Side-chain swaps in a minibinder for an actinomycete cytochrome c domain

An arginine on a helix of the target, a cytochrome c domain-containing protein from Actinomycetota, lay between two aspartates of an 85-residue minibinder. Structures and outcomes alike were computed, so the effects described here are plausible predictions that no experiment has checked.

Target sequence: MVRKLAAVLSAALVLGACTGQPSSDATGEQIYRQICANCHGPNLEGRVGPALGPGSNAATQPDSYLETTILRGRGSMPSFRSTLDDEQVQRVISFIREVQGG

Starting binder: MSDEEILEALRRMGRRSSIREVQKRLARAIEKRGYKAVIVENDVWVFEDDVVKAVIDLGRVEVWAEDVEGALRILTPIVEEVEAQ

In silico complex, binder last:
């Protein structure tokens, strides 16, 4: 009467297969290229999403604005709360700021 | 006010006035108290010292905050003022 443990292991494997999460040690640049660049451009120039580089609206906003946008989402930009942990969010923000000259 | 009381007050405001008009009234009440208000799309974003304290989504009638208790303390007098107008 000890077969209940097998069902739990199956659920854990399914969760891992459904996400394309960056590695826990990925750099901000790696996270940006993996998750952000398709919409915001590989050089932060904007595409479907707005530009993020020098002279952008994002360059004038505090870090908390960028963090909240990434975690909450906004309009057509999805929430990344389930994809990125807090350190990863900070790493990608730091990368964006570095490109802006920050 | 509780989070549900704030949301219901926002719903009442939306029944009486356009989103743009509610955004303007909220922004004035926010700035009167020394916070920064930013209007973005159907939102009003509330900052204290460059830190987002709350995002009021008037389209979905939701409030986002990392610190819910802190956001309720900030928003309660703002929402009470605007609803009394």
């Amino acid at each position: 009467m000890v077969r209940k443990l097998a069902a739990v292991l199956s659920a854990a494997l399914v969760l891992g297969a459904c996400t394309g999460q960056p590695s826990s040690d990925a750099t901000g640049e790696q996270i940006y290229r993996q998750i952000c660049a398709n919409c915001h451009g590989p050089n932060l120039e904007g595409r479907v999403g707005p530009a993020l580089g020098p002279g952008s609206n994002a360059a004038t906003q505090p870090d908390s604005y960028l963090e909240t946008t990434i975690l909450r989402g906004r309009g057509s930009m999805p929430s990344f709360r389930s994809t990125l942990d807090d350190e990863q969010v900070q790493r990608v923000i730091s990368f964006i700021r570095e490109v802006q000259g920050g | 006010m509780s989070d549900e009381e704030i949301l219901e007050a926002l719903r009442r405001m939306g029944r009486r006035s356009s989103i743009r008009e509610v955004q303007k009234r909220l922004a004035r009440a926010i700035e009167k108290r020394g916070y920064k208000a930013v209007i973005v799309e159907n939102d009003v974003w509330v900052f204290e010292d460059d830190v987002v304290k709350a995002v009021i989504d008037l389209g979905r009638v939701e409030v986002w905050a990392e610190d819910v208790e802190g956001a309720l303390r900030i928003l309660t007098p703002i929402v009470e003022e605007v609803e009394a107008q």

That arginine, target Arg72, formed salt bridges with binder Asp43 and Asp57, while the binder's strands covered the surrounding helix. Each round altered the best design so far, the incumbent, which stayed in place unless beaten. Swapped residues always belong to the binder.

Round 1. Glutamate 41 went to glutamine and valine 51 to asparagine. Glu41, in a loop, had rested on target Arg74, and Val51, on strand 3, had grazed Ser64. The variant scored far below the incumbent and could not be placed with confidence. Losing a negative charge near arginine or a strand-favoring valine could have been responsible.

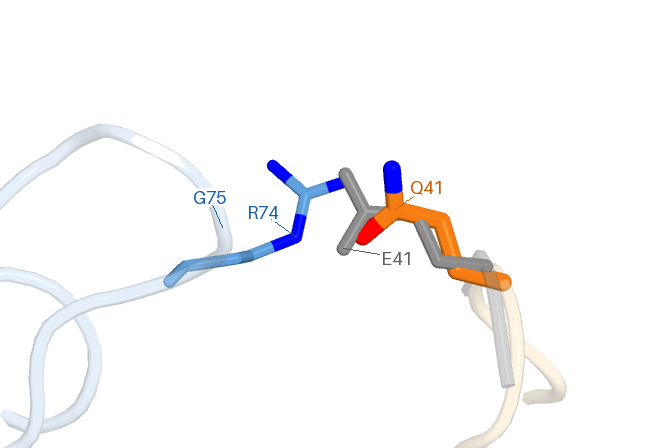
Glutamate 41 to glutamine near target Arg74 and Gly75, with the old side chain gray, the new one orange and target residues blue. Each close-up shows one of several predicted models, with close polar atoms joined by dashes; the description keeps to bonds found in a majority of the models.

Round 2. Valine 38 became threonine and tryptophan 64 became tyrosine. Val38, on strand 1, had no steady contact, whereas Trp64, on strand 4, lay against target Thr68 and Arg72. The pair was predicted to be advantageous and was kept. Tyr64 preserved the packing and added a hydrogen bond to target Arg81, a plausible but unisolated source of the gain. Thr38 made no lasting contact.

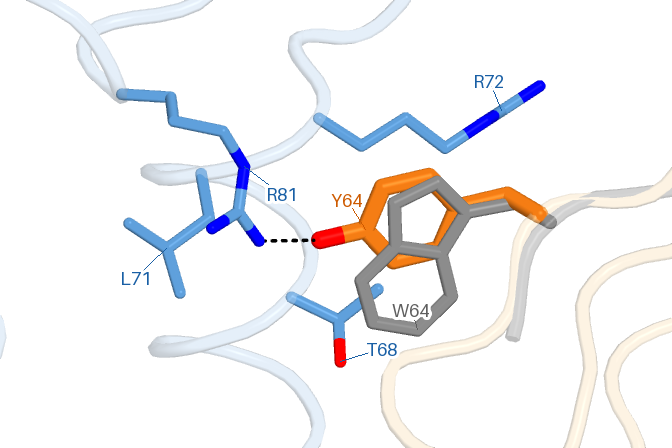
Tryptophan 64 to tyrosine, with target Thr68, Arg72 and Arg81.

Round 3. Glutamate 41 changed to lysine and tyrosine 64 to glutamate. Glu41 now only brushed target Arg74 and Gly75, while Tyr64 touched Thr68, Arg72 and Arg81. By the model, the variant was far less likely to bind, and its placement was uncertain. Charge repulsion near Arg74 and loss of the ring were both candidate causes.

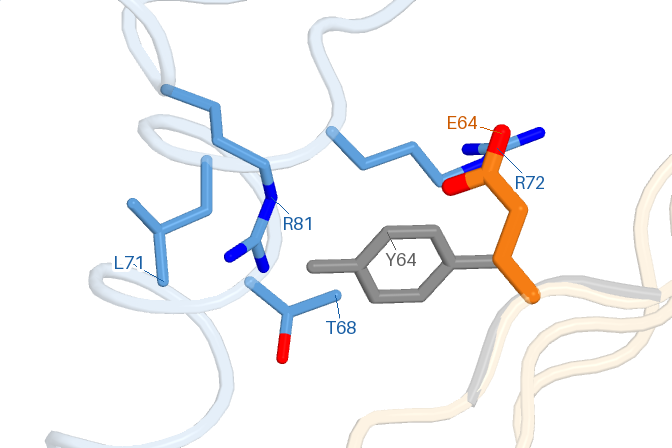
Tyrosine 64 to glutamate, overlaid on the earlier pose, with target Thr68, Arg72 and Arg81.

Round 4. The swaps were valine 40 to tyrosine and leucine 58 to glycine. Val40, on strand 1, touched target Arg74; Leu58, in a loop, had no steady partner. This was a better predicted binder and became the incumbent. Tyr40 lay against Arg74, which binder Trp45 now reached too. Aromatic rings suit arginine's flat, charged end, although Gly58, still without contacts, may have helped by easing the loop.

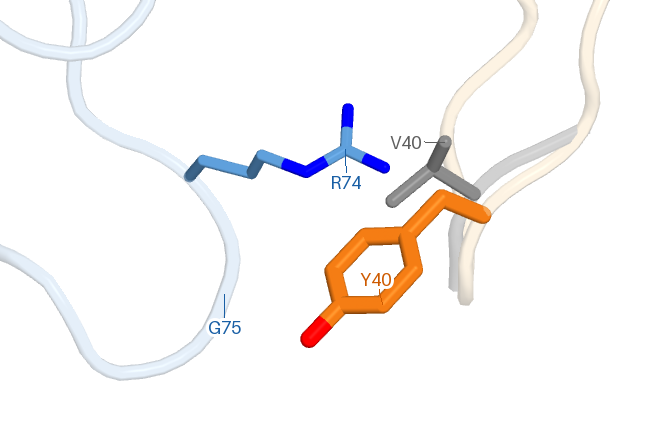
Valine 40 to tyrosine near target Arg74 and Gly75, with the old binder overlaid on the new pose.

Round 5. Aspartate 57 on strand 3, a salt-bridge partner of target Arg72, went to arginine. The swap was predicted to be severely damaging, leaving no reliable pose. It probably turned an attraction into a repulsion.

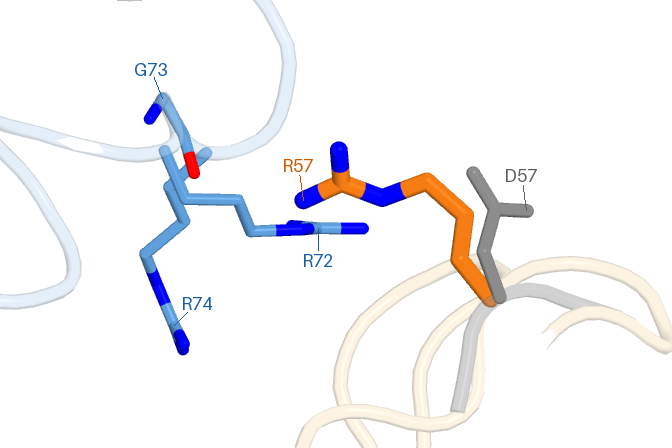
Aspartate 57 to arginine, overlaid on the earlier pose, with target Arg72 and Arg74.

Round 6. Glutamate 8 on helix 1, which had no regular target contact, became arginine. The design scored level with the incumbent. Arg8 also stayed clear of the target, presumably why this charge reversal mattered little.

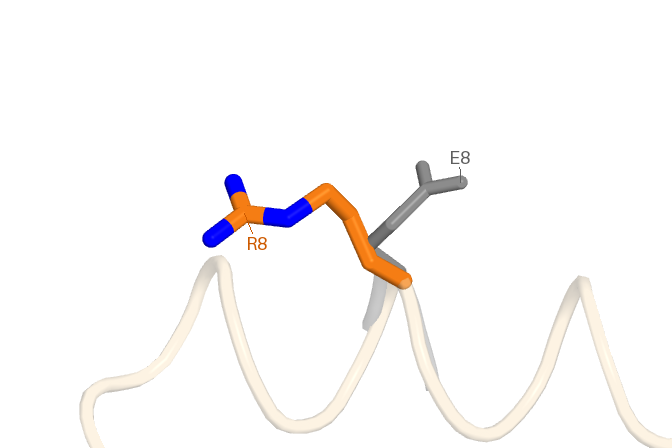
Glutamate 8 to arginine, with no target residue close enough to draw.

Round 7. Valine 68, on helix 3 and outside the interface, changed to leucine. The swap was predicted to be tolerated, without gain. Leu68 found no steady partner, and the contacts did not explain an accompanying shift in pose.

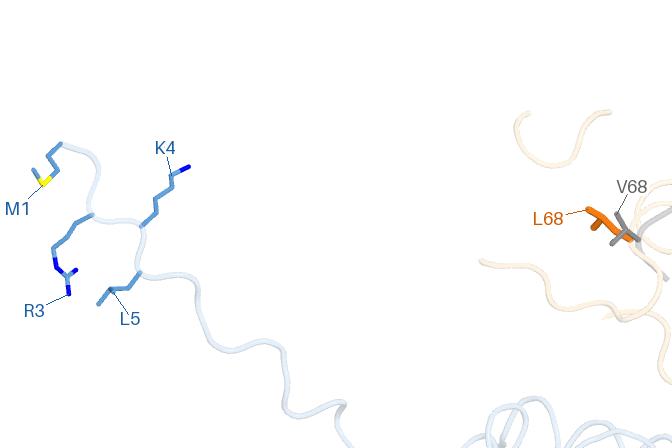
Valine 68 to leucine, with target Met1, Arg3, Lys4 and Leu5.

Round 8. Aspartate 3 went to isoleucine and aspartate 50 to leucine. Asp3, on helix 1, had no stable contact; Asp50, in a loop, leaned on target Pro62. The result was a much poorer predicted binder with no dependable placement. Suspicion fell on position 50, where aspartate may have supported the turn between strands.

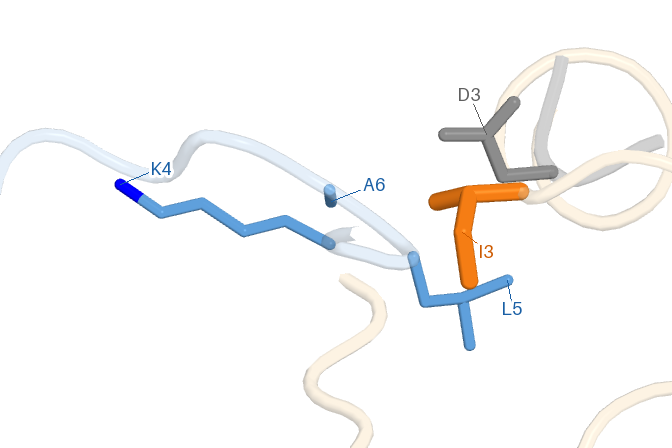
Aspartate 3 to isoleucine, overlaid on the earlier pose, with target Lys4, Leu5 and Ala6.

Round 9. Aspartate 3, with no steady partner, was swapped alone to leucine. By the model, binding was about as likely as before. Leu3 likewise made no lasting contact. Its acceptance pointed further toward Asp50 as the sensitive residue in round 8, although leucine and isoleucine differ in shape.

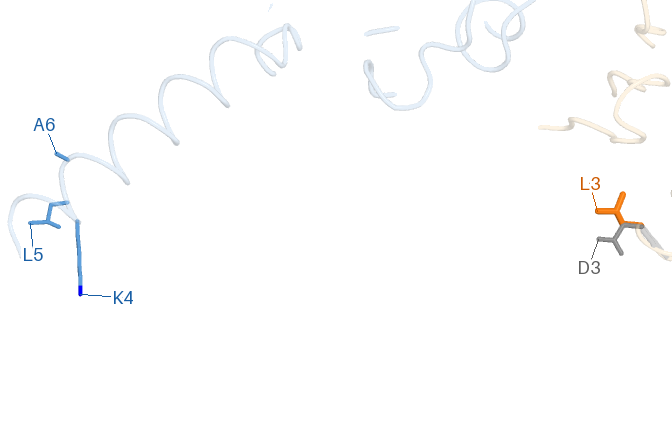
Aspartate 3 to leucine, with target Lys4, Leu5 and Ala6.

Round 10. On strand 4, glutamate 62 became glutamine and tyrosine 64 became leucine. Glu62 had no regular contact, while Tyr64 covered target Thr68 and Arg72 and hydrogen-bonded to Arg81. The pair scored far below the incumbent, and no convincing complex emerged. Leucine offered neither ring nor hydroxyl, a likely cause, though the lost charge at 62 could have contributed.

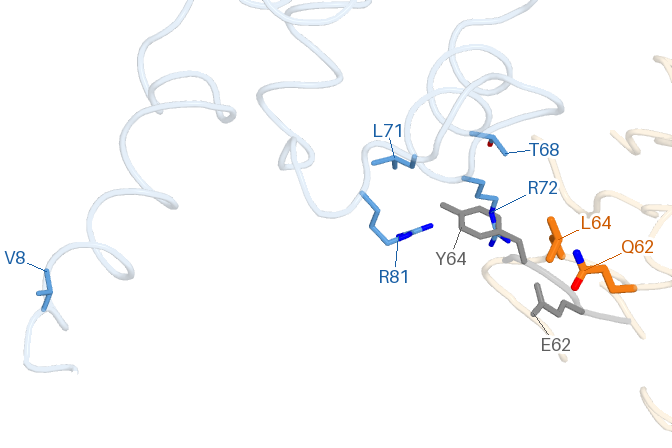
Tyrosine 64 to leucine and glutamate 62 to glutamine, with target Thr68, Arg72 and Arg81.

Round 11. Tyrosine 40 went to valine and tyrosine 64 to tryptophan, both starting residues. Tyr40 had touched target Arg74, and Tyr64 had touched Thr68, Arg72 and Arg81. The variant was a poorer predicted binder. Both replacements still packed, but the pose moved, the Arg81 hydrogen bond vanished and binder Trp45 left Arg74. With Thr38 and Gly58 still present, this suggested that at least one of the tyrosines had been helping.

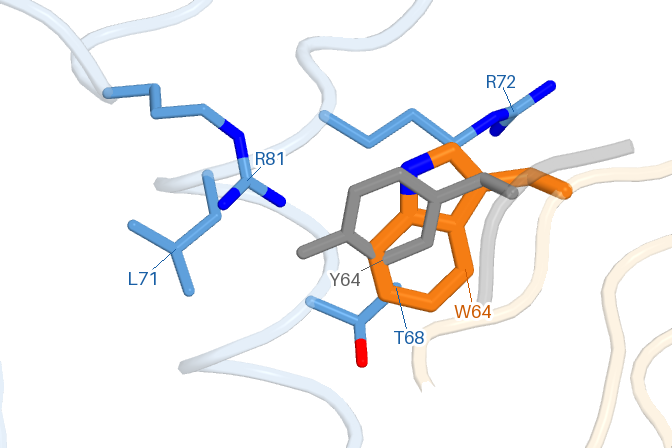
Tyrosine 64 to tryptophan, with target Thr68, Arg72 and Arg81.

Round 12. Valine 52 changed to alanine and glutamate 69 to threonine. Val52, on strand 3, sat against target Ser64 and Thr68, with a backbone hydrogen bond to Ser64; Glu69, on helix 3, had no steady contact. The model made binding much less likely and gave no trustworthy pose. Alanine may have underfilled the contact or weakened the strand, but the swaps were not separated.

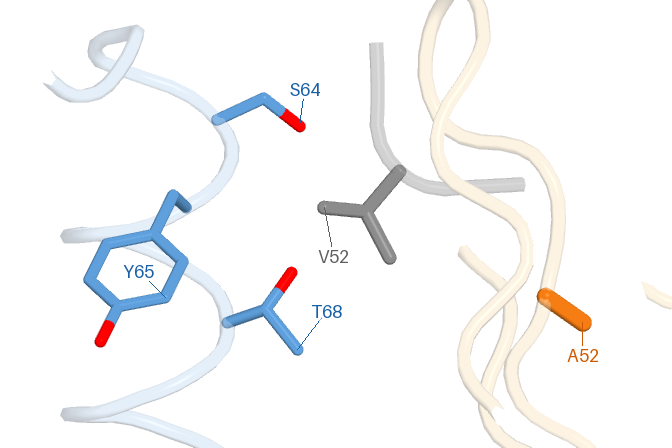
Valine 52 to alanine, overlaid on the earlier pose, with target Ser64, Tyr65 and Thr68.

Round 13. Tyrosine 64, in contact with target Thr68, Arg72 and Arg81, went to glutamate by itself. This was predicted to be highly damaging, and the binder had no settled position. Even between two arginines, a negative charge apparently could not replace aromatic packing. This swap alone could have accounted for round 3.

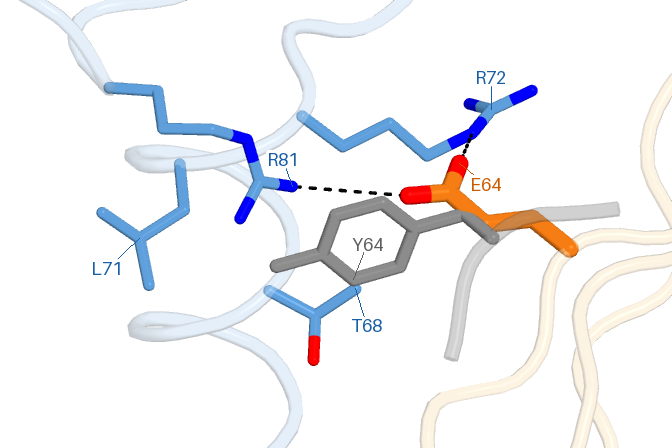
Tyrosine 64 to glutamate, with target Thr68, Arg72 and Arg81.

Round 14. Valine 52 became leucine, as did glutamate 69. Val52 had met target Ser64 and Thr68, while Glu69 lay off the interface. The design scored far below the incumbent and could not be reliably positioned. Smaller and larger residues at 52 had now both fared badly, suggesting a close fit for valine, though both variants also lacked Glu69.

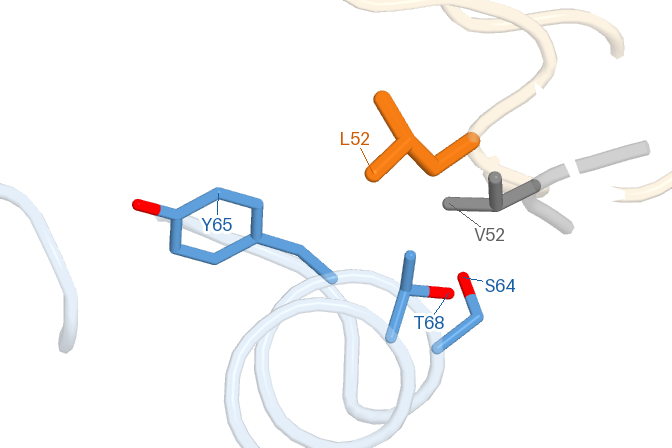
Valine 52 to leucine, with target Ser64, Tyr65 and Thr68.

Round 15. Tryptophan 45 on strand 2, by then touching target Tyr65, Thr68, Thr69 and Arg74, changed to tyrosine. The model rated the variant far more likely to bind, and it became the incumbent. Tyr45 packed against Tyr65 and Arg74 and hydrogen-bonded to Thr69 and Arg74. Binder Lys36 and Thr38 also gained hydrogen bonds to target Gln61, with Thr38 packing there too. The smaller, hydroxyl-tipped ring probably suited this polar patch and let strand 1 settle closer.

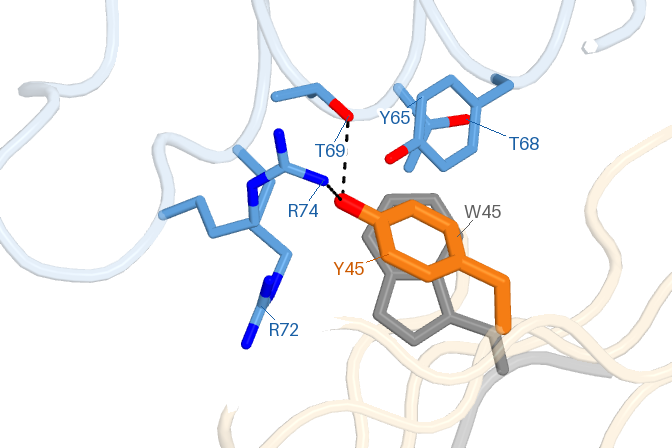
Tryptophan 45 to tyrosine, with target Tyr65, Thr68, Thr69 and Arg74.

Round 16. Threonine 38 went to leucine and aspartate 50 to tryptophan. Thr38 had packed and hydrogen-bonded with target Gln61, and Asp50 had touched Pro62. A far poorer predicted binder resulted, its pose uncertain. Leucine's side chain could not keep the hydrogen bond, and position 50 had again turned hydrophobic; either might have sufficed.

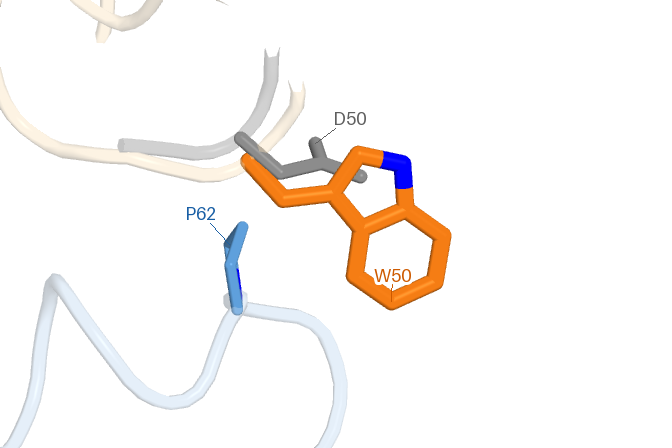
Aspartate 50 to tryptophan, overlaid on the earlier pose, with target Pro62.

Round 17. Aspartate 57, paired with target Arg72, became glutamine. The variant scored far below the incumbent, with no credible placement. Since a neutral residue also failed here, the short acid itself seemed necessary, and repulsion was probably not the whole story in round 5.

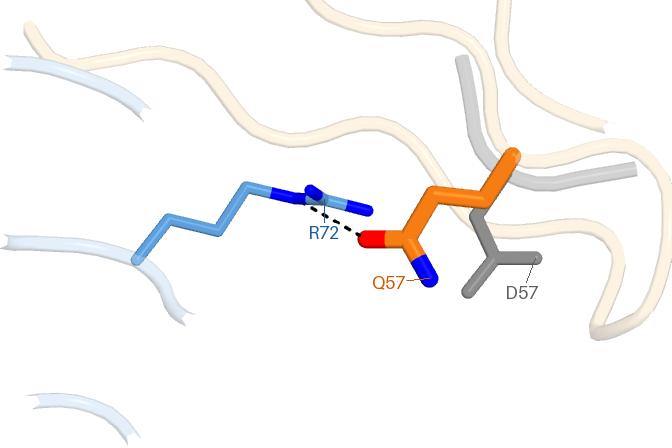
Aspartate 57 to glutamine, with target Arg72.

Round 18. Lysine 36 changed to glutamine and aspartate 57 to tryptophan. Lys36, on strand 1, had hydrogen-bonded to target Gln61, and Asp57 had formed its salt bridge with Arg72. The pair was predicted to be very damaging and yielded no reliable complex. Losing Asp57 was probably enough, so little could be concluded about Lys36.

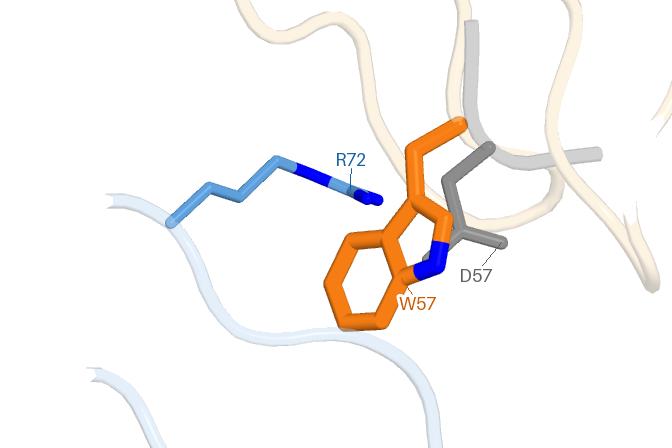
Aspartate 57 to tryptophan, overlaid on the earlier pose, with target Arg72.

Round 19. Tyrosine 40 went to arginine and phenylalanine 47 to tyrosine. Tyr40 had rested on target Arg74, and Phe47, on strand 2, on Pro62 and Tyr65. By the model, binding became far less likely. Arg40 touched target Asn57 and Arg74, bringing like charges together, while Tyr47 kept only Pro62. Binder Glu41 and Asp43 gained salt bridges to Arg74, but the Gln61 contacts disappeared. Repulsion, lost packing or both may have outweighed the new bridges.

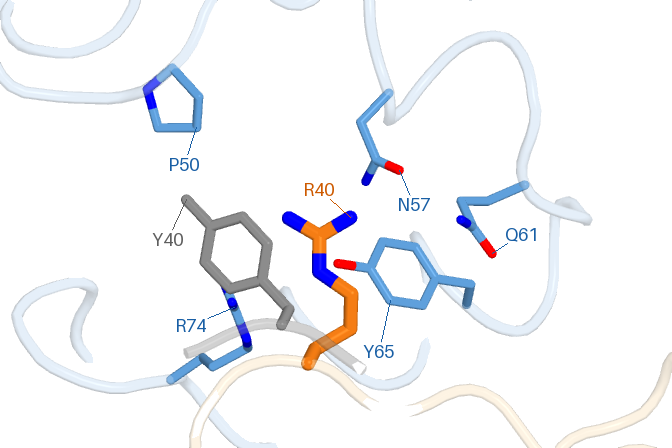
Tyrosine 40 to arginine, with target Asn57, Gln61, Tyr65 and Arg74.

The best design came from round 15 and carried Thr38, Tyr40, Tyr45, Gly58 and Tyr64. It scored far above the start, with a confidently predicted interface.

Final binder: MSDEEILEALRRMGRRSSIREVQKRLARAIEKRGYKATIYENDVYVFEDDVVKAVIDGGRVEVYAEDVEGALRILTPIVEEVEAQ

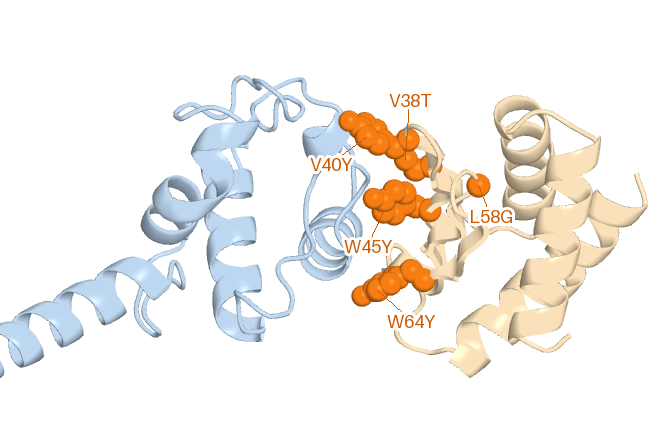
The final complex, target pale blue and binder pale orange, with side chains that differ from the start as orange spheres.

The predictions favored a binder that met the target's arginines with acids and aromatic rings. Target Arg72 took salt bridges from binder Asp43 and Asp57, of which only Asp57 was tested, and packing from Val55. Binder Glu66 paired with target Arg81. Tyrosine was preferred at binder position 45, bonding to target Thr69 and Arg74, and the best design also used it at 40, against Arg74, and at 64, spanning Thr68, Arg72 and Arg81.

On less direct evidence, the model favored compact Val52 against target Ser64 and Thr68, Phe47 over Pro62 and Tyr65, Asp50 beside Pro62, and hydrogen-bonding side chains at binder 36 and 38 for Gln61. The changes to avoid were removing the acid at 57 or the ring at 64 and, more tentatively, putting positive charge near target Arg74, a hydrophobic residue at binder 50 or a differently sized one at 52. Single swaps at binder 3, 8 and 68, off the interface, offered no predicted gain.